Fitting a nanobody to a helical surface of 4-carboxymuconolactone decarboxylase

The surface covered by the binder is a group of helices on 4-carboxymuconolactone decarboxylase from Paenibacillus, where aromatic and aliphatic side chains lie among amides and charged groups. The binder is a nanobody of 114 residues. All structures, and all judgments of whether a substitution strengthens, weakens or preserves binding, are computed rather than measured.

Target sequence: MSDSSKELTIAQKNFGDFAPKIVELTDDVLFGDIWKREELSPRDRSLITISSLITGGNTQQLKNHLNLAKQNGLTEEELIEVMTHLAFYAGWPKAMSALTVAKEVFSTEK

Starting nanobody: DVQLQESGGGLVQAGGSLRLSCAASGSVTVPLIMGWWRQAPGKEREFVARINLFGLIKLADSVKGRFTISIDSAENTLALQMNRLKPEDTAVYYCFATGQDDYWGQGTQVTVSS

Structure prediction before any mutation:
């Protein structure tokens, strides 16, 4: 997806009317509780989440979590290494799909 | 030290439009949830709109169909497009972000004259 410097580029979904409960659980429990728990650092939580998304082939959600992972202290080089590693555990096609997403995300980084 | 700064408030006639923006300064991480709350004089602060990391949006019933929330990923700014404004939309509008910690802006006044 090409990114115009003049326009918003984030795909936004209004699920509040369509699936209100999952939106509430995402905001109140996943983000408001689980991601704030100290048993794992935000960096470690990003690694686990990205590994699960790559293994499941969930490329749309991977975009959001690559950006969060960078904010949580992972470098682009480290994230590419995760995908290289997972080629041997999640399979080559899923790793290549993840690298395609990463190339798009990292090239729009300013 | 993280600060949220709203802009774009002002005076507008009923039926008009305004666009609010919220920018972060300091060492700002990408928050898990960003949103807008408002407080009219003599009333409790009330929820307006929020958007989370997945891009999932929730709007208050009173603004559904009139307000749109979005993030400009290139500028890392939160926006609230307010259309068909009504006098009851008059309030101080606060930007809100949450992640490891919670952050609130100082507020921007929106006044809708009849």
């Amino acid at each position: 997806m090409s990114d115009s410097s003049k326009e918003l580029t984030i795909a936004q979904k209004n699920f509040g009317d369509f699936a209100p409960k999952i939106v509430e659980l995402t905001d109140d429990v996943l983000f408001g509780d689980i991601w704030k728990r100290e048993e794992l650092s935000p960096r470690d939580r990003s690694l686990i989440t990205i590994s699960s998304l790559i293994t499941g082939g969930n490329t749309q959600q991977l975009k959001n979590h690559l950006n969060l992972a960078k904010q949580n202290g992972l470098t682009e080089e480290e994230l590419i290494e995760v995908m290289t590693h997972l080629a041997f555990y999640a399979g080559w096609p899923k790793a290549m799909s993840a690298l395609t997403v990463a190339k798009e995300v990292f090239s729009t980084e300013k | 030290d993280v600060q949220l700064q709203e802009s774009g408030g002002g005076l507008v006639q009923a039926g008009g439009s305004l666009r609010l923006s919220c920018a972060a300064s300091g060492s700002v991480t990408v928050p898990l949830i960003m949103g807008w709350w408002r407080q009219a004089p003599g009333k409790e602060r009330e929820f307006v709109a929020r958007i989370n990391l997945f891009g999932l949006i929730k709007l208050a019933d009173s603004v559904k169909g009139r307000f749109t929330i979005s993030i400009d990923s290139a500028e890392n700014t939160l926006a609230l497009q307010m259309n068909r404004l009504k006098p009851e939309d008059t309030a101080v509008y606060y930007c809100f972000a949450t992640g490891q910690d919670d952050y609130w802006g100082q507020g921007t006044q929106v006044t809708v004259s009849s």

Numbering runs sequentially along each chain and follows no antibody scheme. Each round modifies the best design so far, the incumbent.

Round 1 makes L32->Y/G99->L, in CDR1 and CDR3. The starting nanobody cannot be placed reliably on the target, so neither old residue has assignable contacts. The predicted verdict is an improved binder, which becomes the incumbent. Y32 rests against target F31, W35 and L68, while L99 only grazes target K36 and Q71. An aromatic ring plausibly suits that hydrophobic cluster, although the two substitutions are not tested apart.

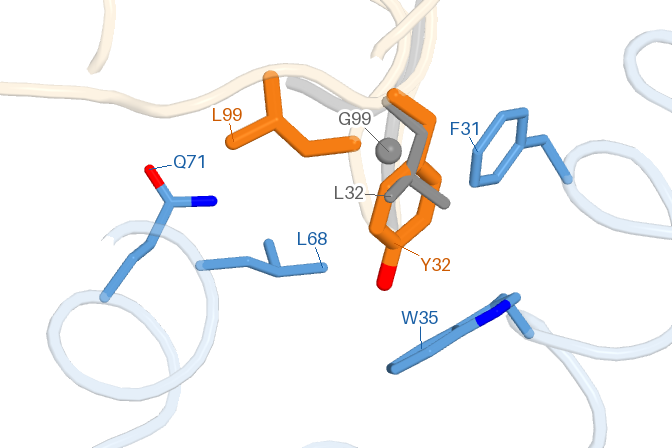
L32->Y/G99->L, with old side chains in gray, new ones in orange, and target F31, W35, L68 and Q71 in blue. Only one of the repeated predictions is pictured each time, with dashes for its possible hydrogen bonds; the text follows the consensus of the predictions, so the two can differ.

Round 2 makes F54->L in CDR2, where the phenylalanine lies against target T26, L30, F31 and Q61. Computed affinity increases, and the substitution is kept. Leucine retains all these partners except L30, and binder T29 gains a backbone hydrogen bond to target Q71. The smaller hydrophobic residue may let the loops settle more closely.

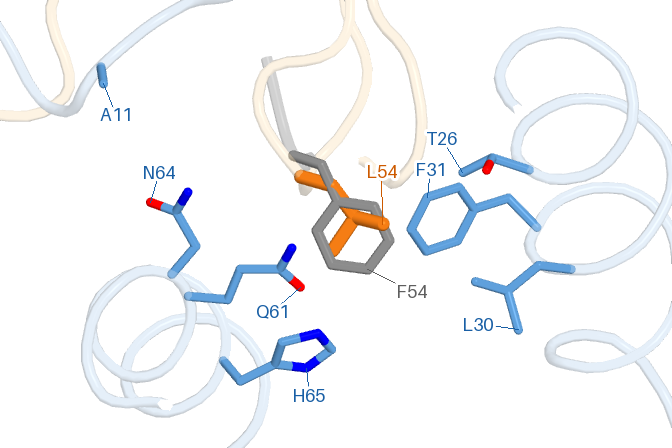
F54->L among target T26, L30, F31 and Q61.

Round 3 tries V30->M/R50->Y. In CDR1, V30 contacts target N67, L68 and Q71, with a backbone hydrogen bond to Q71; in CDR2, R50 forms a salt bridge with target D27. This variant is predicted to engage the target far less tightly than the incumbent and is discarded. No dependable binding geometry remains. Tyrosine cannot replace the arginine's charge, a likely cost, though methionine may contribute.

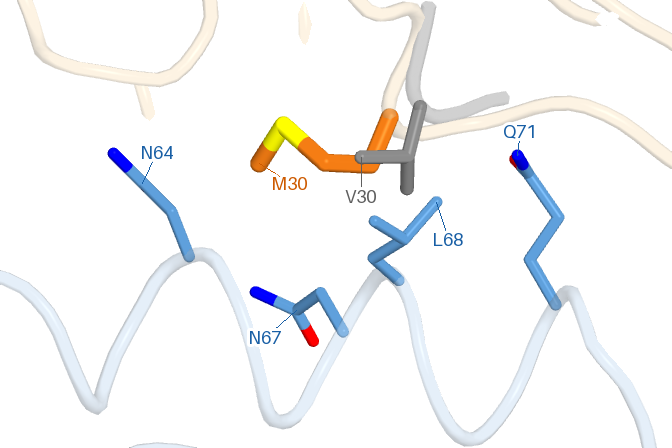
V30->M beside target N64, N67, L68 and Q71.

Round 4 tries Y32->W/L56->D. Y32 sits on target F31, W35 and L68, and L56 of CDR2 covers target F15, V23 and T26. Adding the pair should make binding far weaker, so the incumbent stands. The variant has no trustworthy placement. Burying a carboxylate on a largely nonpolar patch is probably costly, and the larger ring may also fit poorly.

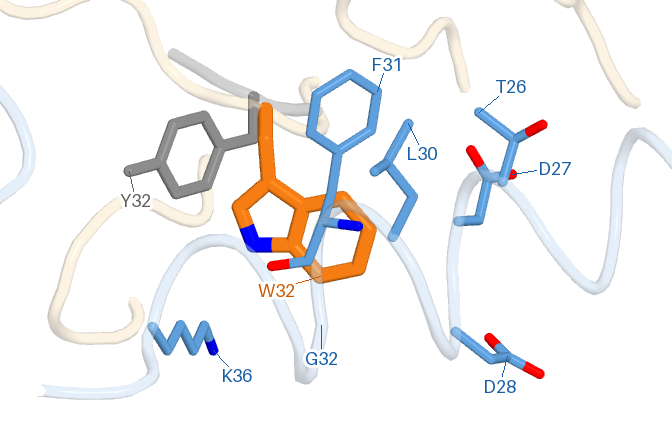
Y32->W, laid onto the earlier design's pose, near target D27, F31, G32 and K36.

Round 5 tries R50->Y/N52->W in CDR2. Both old residues engage target D27, R50 by its salt bridge and N52 by a hydrogen bond, and N52 also touches target F31. Applied to the incumbent, the pair strongly disfavors modelled binding and is dropped. The complex is no longer well defined, perhaps because bulky aromatics deprive the aspartate of both polar partners.

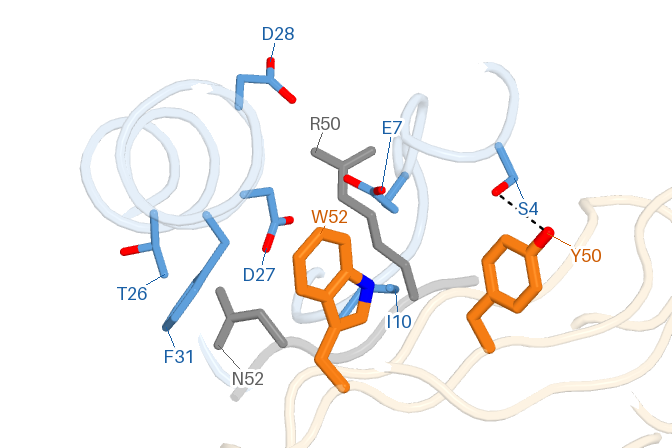
R50->Y/N52->W near target T26, D27, D28 and F31.

Round 6 tries I51->K/L54->K in CDR2. I51 contacts target Q12, and L54 meets target T26, F31 and Q61. The predicted interface is far worse than that of the incumbent, which stays. No contacts can be assigned with confidence. A charge beside target F31 seems unfavorable, but either lysine could be responsible.

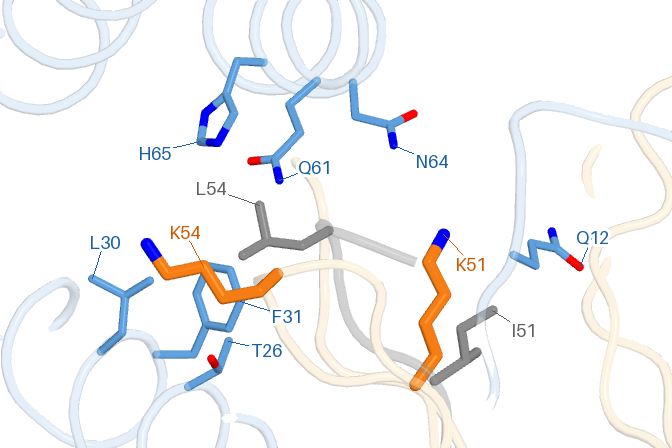
I51->K/L54->K, laid onto the earlier design's pose, with target Q12, T26, F31 and Q61.

Round 7 makes G55->Q/L99->Y. G55 of CDR2 shares a main-chain hydrogen bond with target K13, and L99 brushes target K36 and Q71. The computed verdict is an improved binder, and both substitutions carry forward. Y99 hydrogen bonds to target N72, whereas Q55 only skims target Q12 and N64. The bond from position 55 to target K13 disappears, as does the contact of binder I51 with target Q12. The tyrosine's reach and polar tip offer the likelier explanation, though this round does not isolate it.

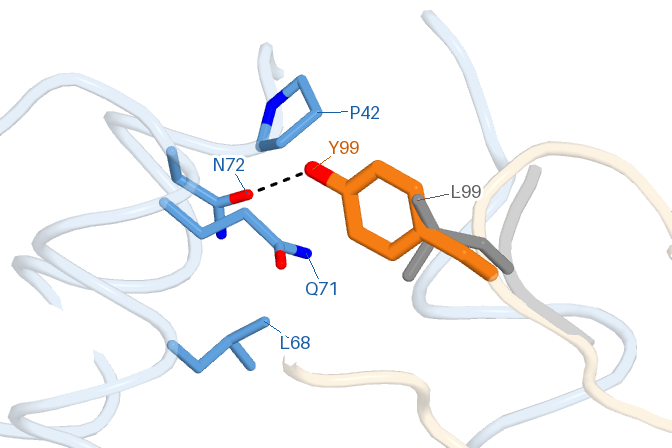
L99->Y with target P42, L68, Q71 and N72.

Round 8 tries N52->T/I57->N in CDR2. N52 bonds to target D27 and touches target F31; I57 lies along target Q12, K13 and N14, its backbone paired with that of target G16. Predicted affinity falls steeply, and the variant is set aside. It adopts no convincing orientation. Threonine may be too short to reach the aspartate, and asparagine may pack less well than isoleucine.

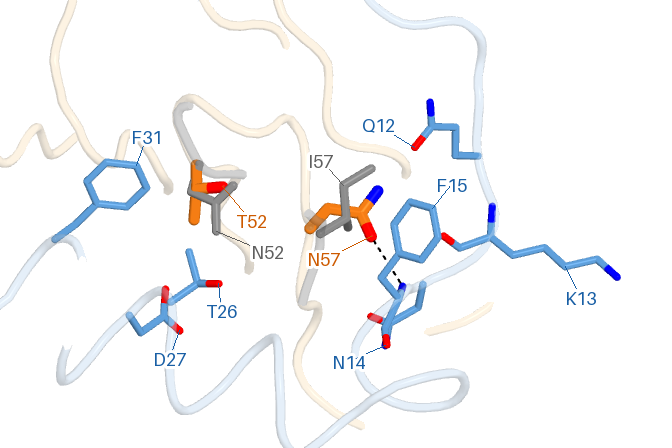
N52->T/I57->N with target Q12, K13, N14, D27 and F31.

Round 9 tries V30->M/Y32->W in CDR1, where V30 meets target N67, L68 and Q71, and Y32 meets target F31, W35 and L68. The variant is expected to engage the target less tightly than the incumbent and is not kept. M30 trades packing against target Q71 for N64 but keeps its backbone bond, and W32 additionally reaches target K36. Binder Q100 loses its hydrogen bond to the backbone of target W35, and binder D102 its salt bridge with target K36, so the extra bulk may displace CDR3. Because a defined complex survives here, R50->Y and L56->D become the likelier causes of the larger losses in rounds 3 and 4.

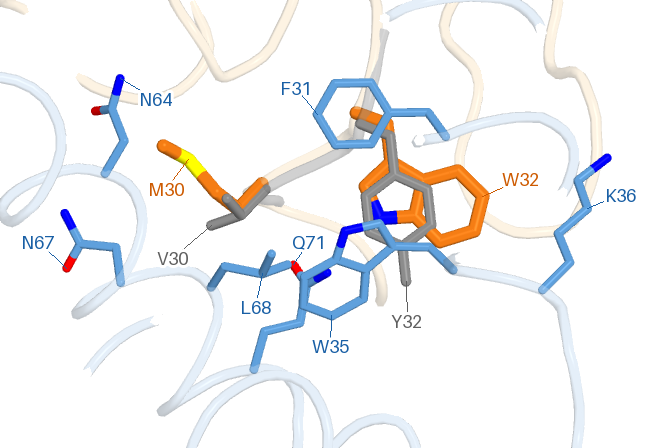
V30->M/Y32->W against target F31, W35, K36, N64, L68 and Q71.

Round 10 tries Y32->M/N52->T, replacing the ring on target F31, W35 and L68 and the amide bonded to target D27. Adding these substitutions should make binding much weaker, and neither is retained. The nanobody has no reliable position on the target. Both variants carrying T52 fare badly, which suggests a need for asparagine, although each contains another change.

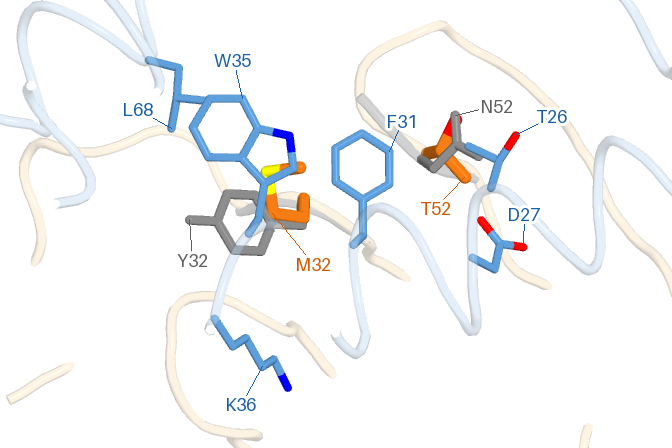
Y32->M/N52->T, laid onto the earlier design's pose, with target D27, F31, W35 and L68.

Round 11 tries L53->Y/Y99->A. L53 of CDR2 nestles among target F31, N64 and L68, with a backbone hydrogen bond to N64, while Y99 bonds to target N72. Applied to the incumbent, the pair is predicted to disfavor binding heavily and is rejected. The new contacts cannot be defined. Tyrosine may crowd the leucine's site, and an alanine side chain cannot form the bond to N72.

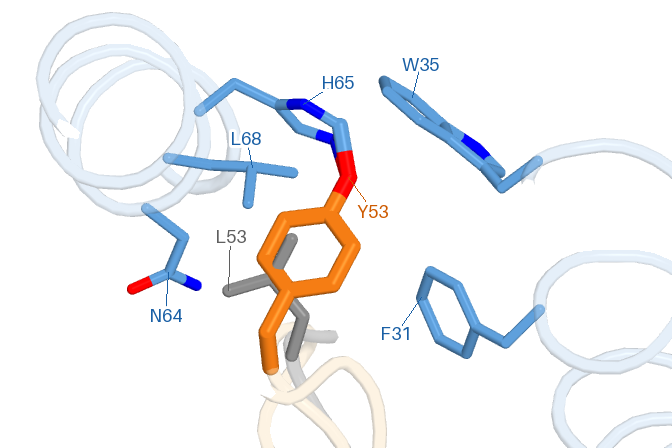
L53->Y among target F31, W35, N64, H65 and L68.

Round 12 tries L53->M alone, at the same site beside target F31, N64 and L68. The modelled interface is about equal to that of the incumbent, which keeps its place. Methionine preserves the leucine's contacts and adds target H65. Binder T98 gains a hydrogen bond to target K36, and Y99 leans on target Q71. The site appears to accept a flexible aliphatic chain; why the added contacts bring no benefit is unclear.

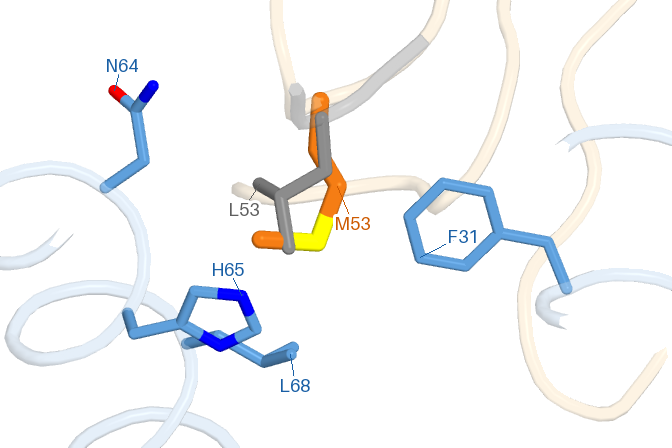
L53->M among target F31, N64, H65 and L68.

Round 13 tries Y99->L, exchanging the CDR3 residue bonded to target N72. The predicted verdict is an impaired binder, so tyrosine stays. Leucine makes only glancing contact with target K36 and Q71. This single substitution isolates the advantage of Y99, which probably comes from its hydrogen bond.

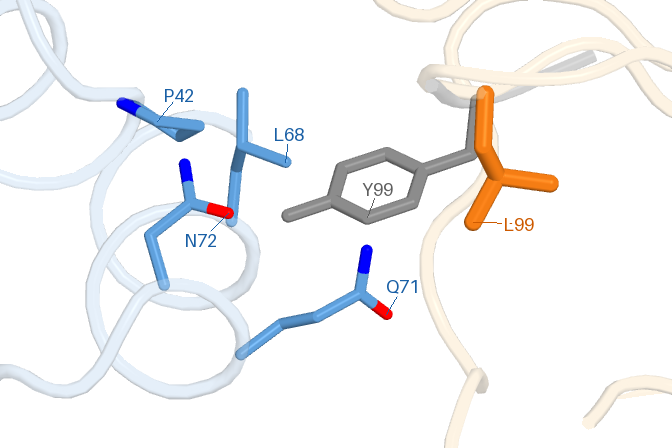
Y99->L with target P42, L68, Q71 and N72.

Round 14 makes P31->F/T98->E. P31 of CDR1 has no persistent target contact, and T98 of CDR3 just reaches target K36. Computed affinity increases, and the variant becomes the incumbent. E98 lies against that lysine and forms a salt bridge with it. The binder's new F31 also lacks a steady partner, and L53 loses contact with target L68. Charge pairing is the most visible explanation, but replacing proline could also alter CDR1.

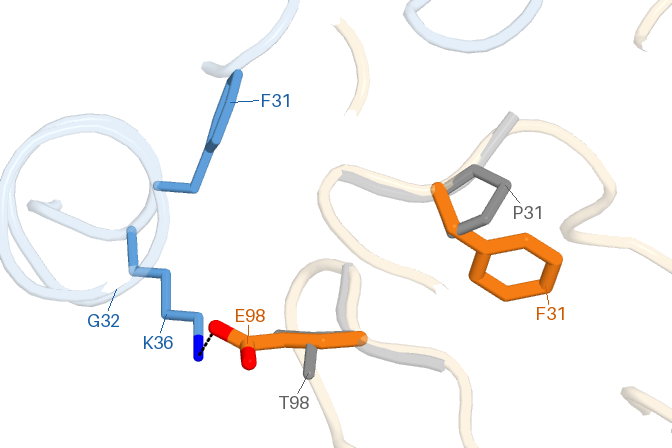
P31->F/T98->E with target F31, G32 and K36.

Round 15 tries V28->A/Q55->G. V28 of CDR1 rests on target Q71, and Q55 lightly touches target N64. The variant is predicted to engage the target about as tightly as the incumbent, which remains. A28 scarcely reaches target Q71, and G55 grazes target Q12 and K13. Binder L53 regains target L68, while Q100 loses its bond to target W35. Either these side chains matter little or the changes offset one another.

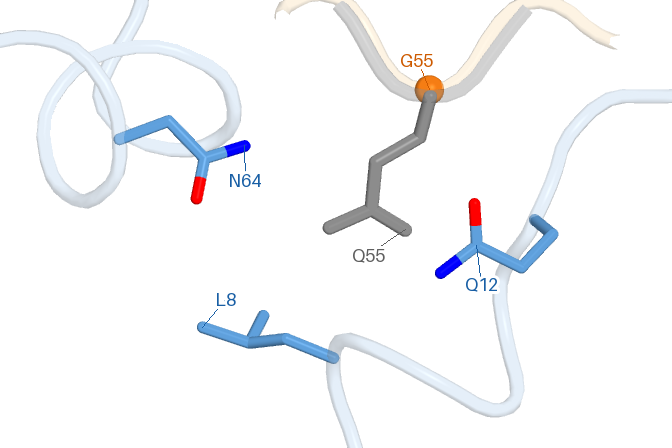
Q55->G near target L8, Q12 and N64.

Round 16 tries S27->V/Y99->E. S27 of CDR1 brushes target Q71, and Y99 bonds to target N72. Adding the pair should make binding far weaker, and it is discarded. The nanobody shifts on the target: V27 has no stable contact, E99 only skims target K36, and V30 no longer packs against target Q71. Loss of the tyrosine probably contributes, as in round 13, but the larger penalty cannot be assigned to either substitution.

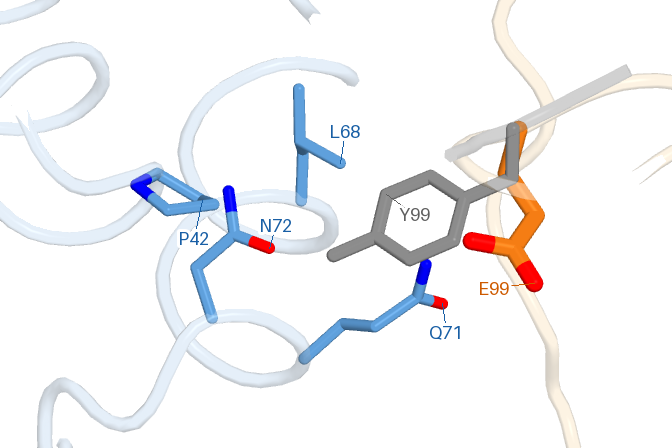
Y99->E with target P42, L68, Q71 and N72.

The best design is that of round 14, which differs from the start by P31->F/L32->Y/F54->L/G55->Q/T98->E/G99->Y. Its predicted binding is far better than that of the starting nanobody, and its interface is modelled with moderate confidence.

Final nanobody: DVQLQESGGGLVQAGGSLRLSCAASGSVTVFYIMGWWRQAPGKEREFVARINLLQLIKLADSVKGRFTISIDSAENTLALQMNRLKPEDTAVYYCFAEYQDDYWGQGTQVTVSS

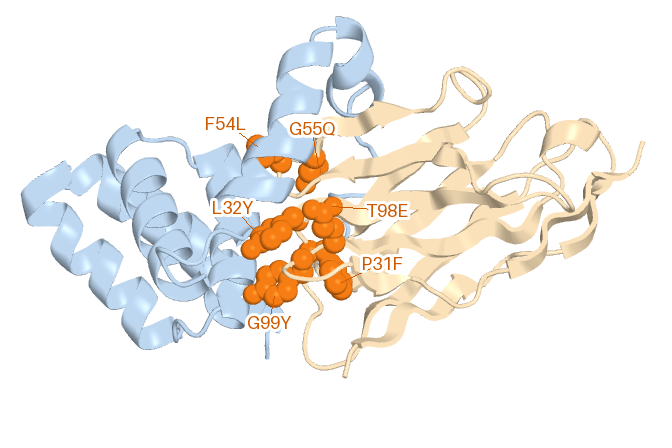
The whole final complex, with the target in pale blue, the binder in pale orange, and side chains that differ from the start as orange spheres.

The predictions favor a binder that surrounds target F31 with well-sized hydrophobic side chains: tyrosine at binder position 32, leucine or methionine at 53, and leucine in preference to phenylalanine at 54, with I33 alongside. Binder V30 extends this packing to target L68, and L56 extends it to target F15 and V23.

Around that center they favor matched polar partners. Binder R50 and N52 hold target D27, Y99 bonds to target N72, E98 pairs with target K36, and framework K64 pairs with target D17. Hydrogen bonds involving the main chain link binder T29 and V30 to target Q71, L53 to target N64, I57 to target G16, and Q100 to target W35. Binder positions 28 and 55 appear tolerant.

The changes to avoid, by these predictions, are charges at binder positions 54 and 56, extra bulk at 30 and 32, a ring at 53, and removal of the partners of target D27 or N72. Only the comparisons of leucine with methionine at 53, with phenylalanine at 54 and with tyrosine at 99 rest on single substitutions; the other preferences are inferred from paired changes and modelled contacts.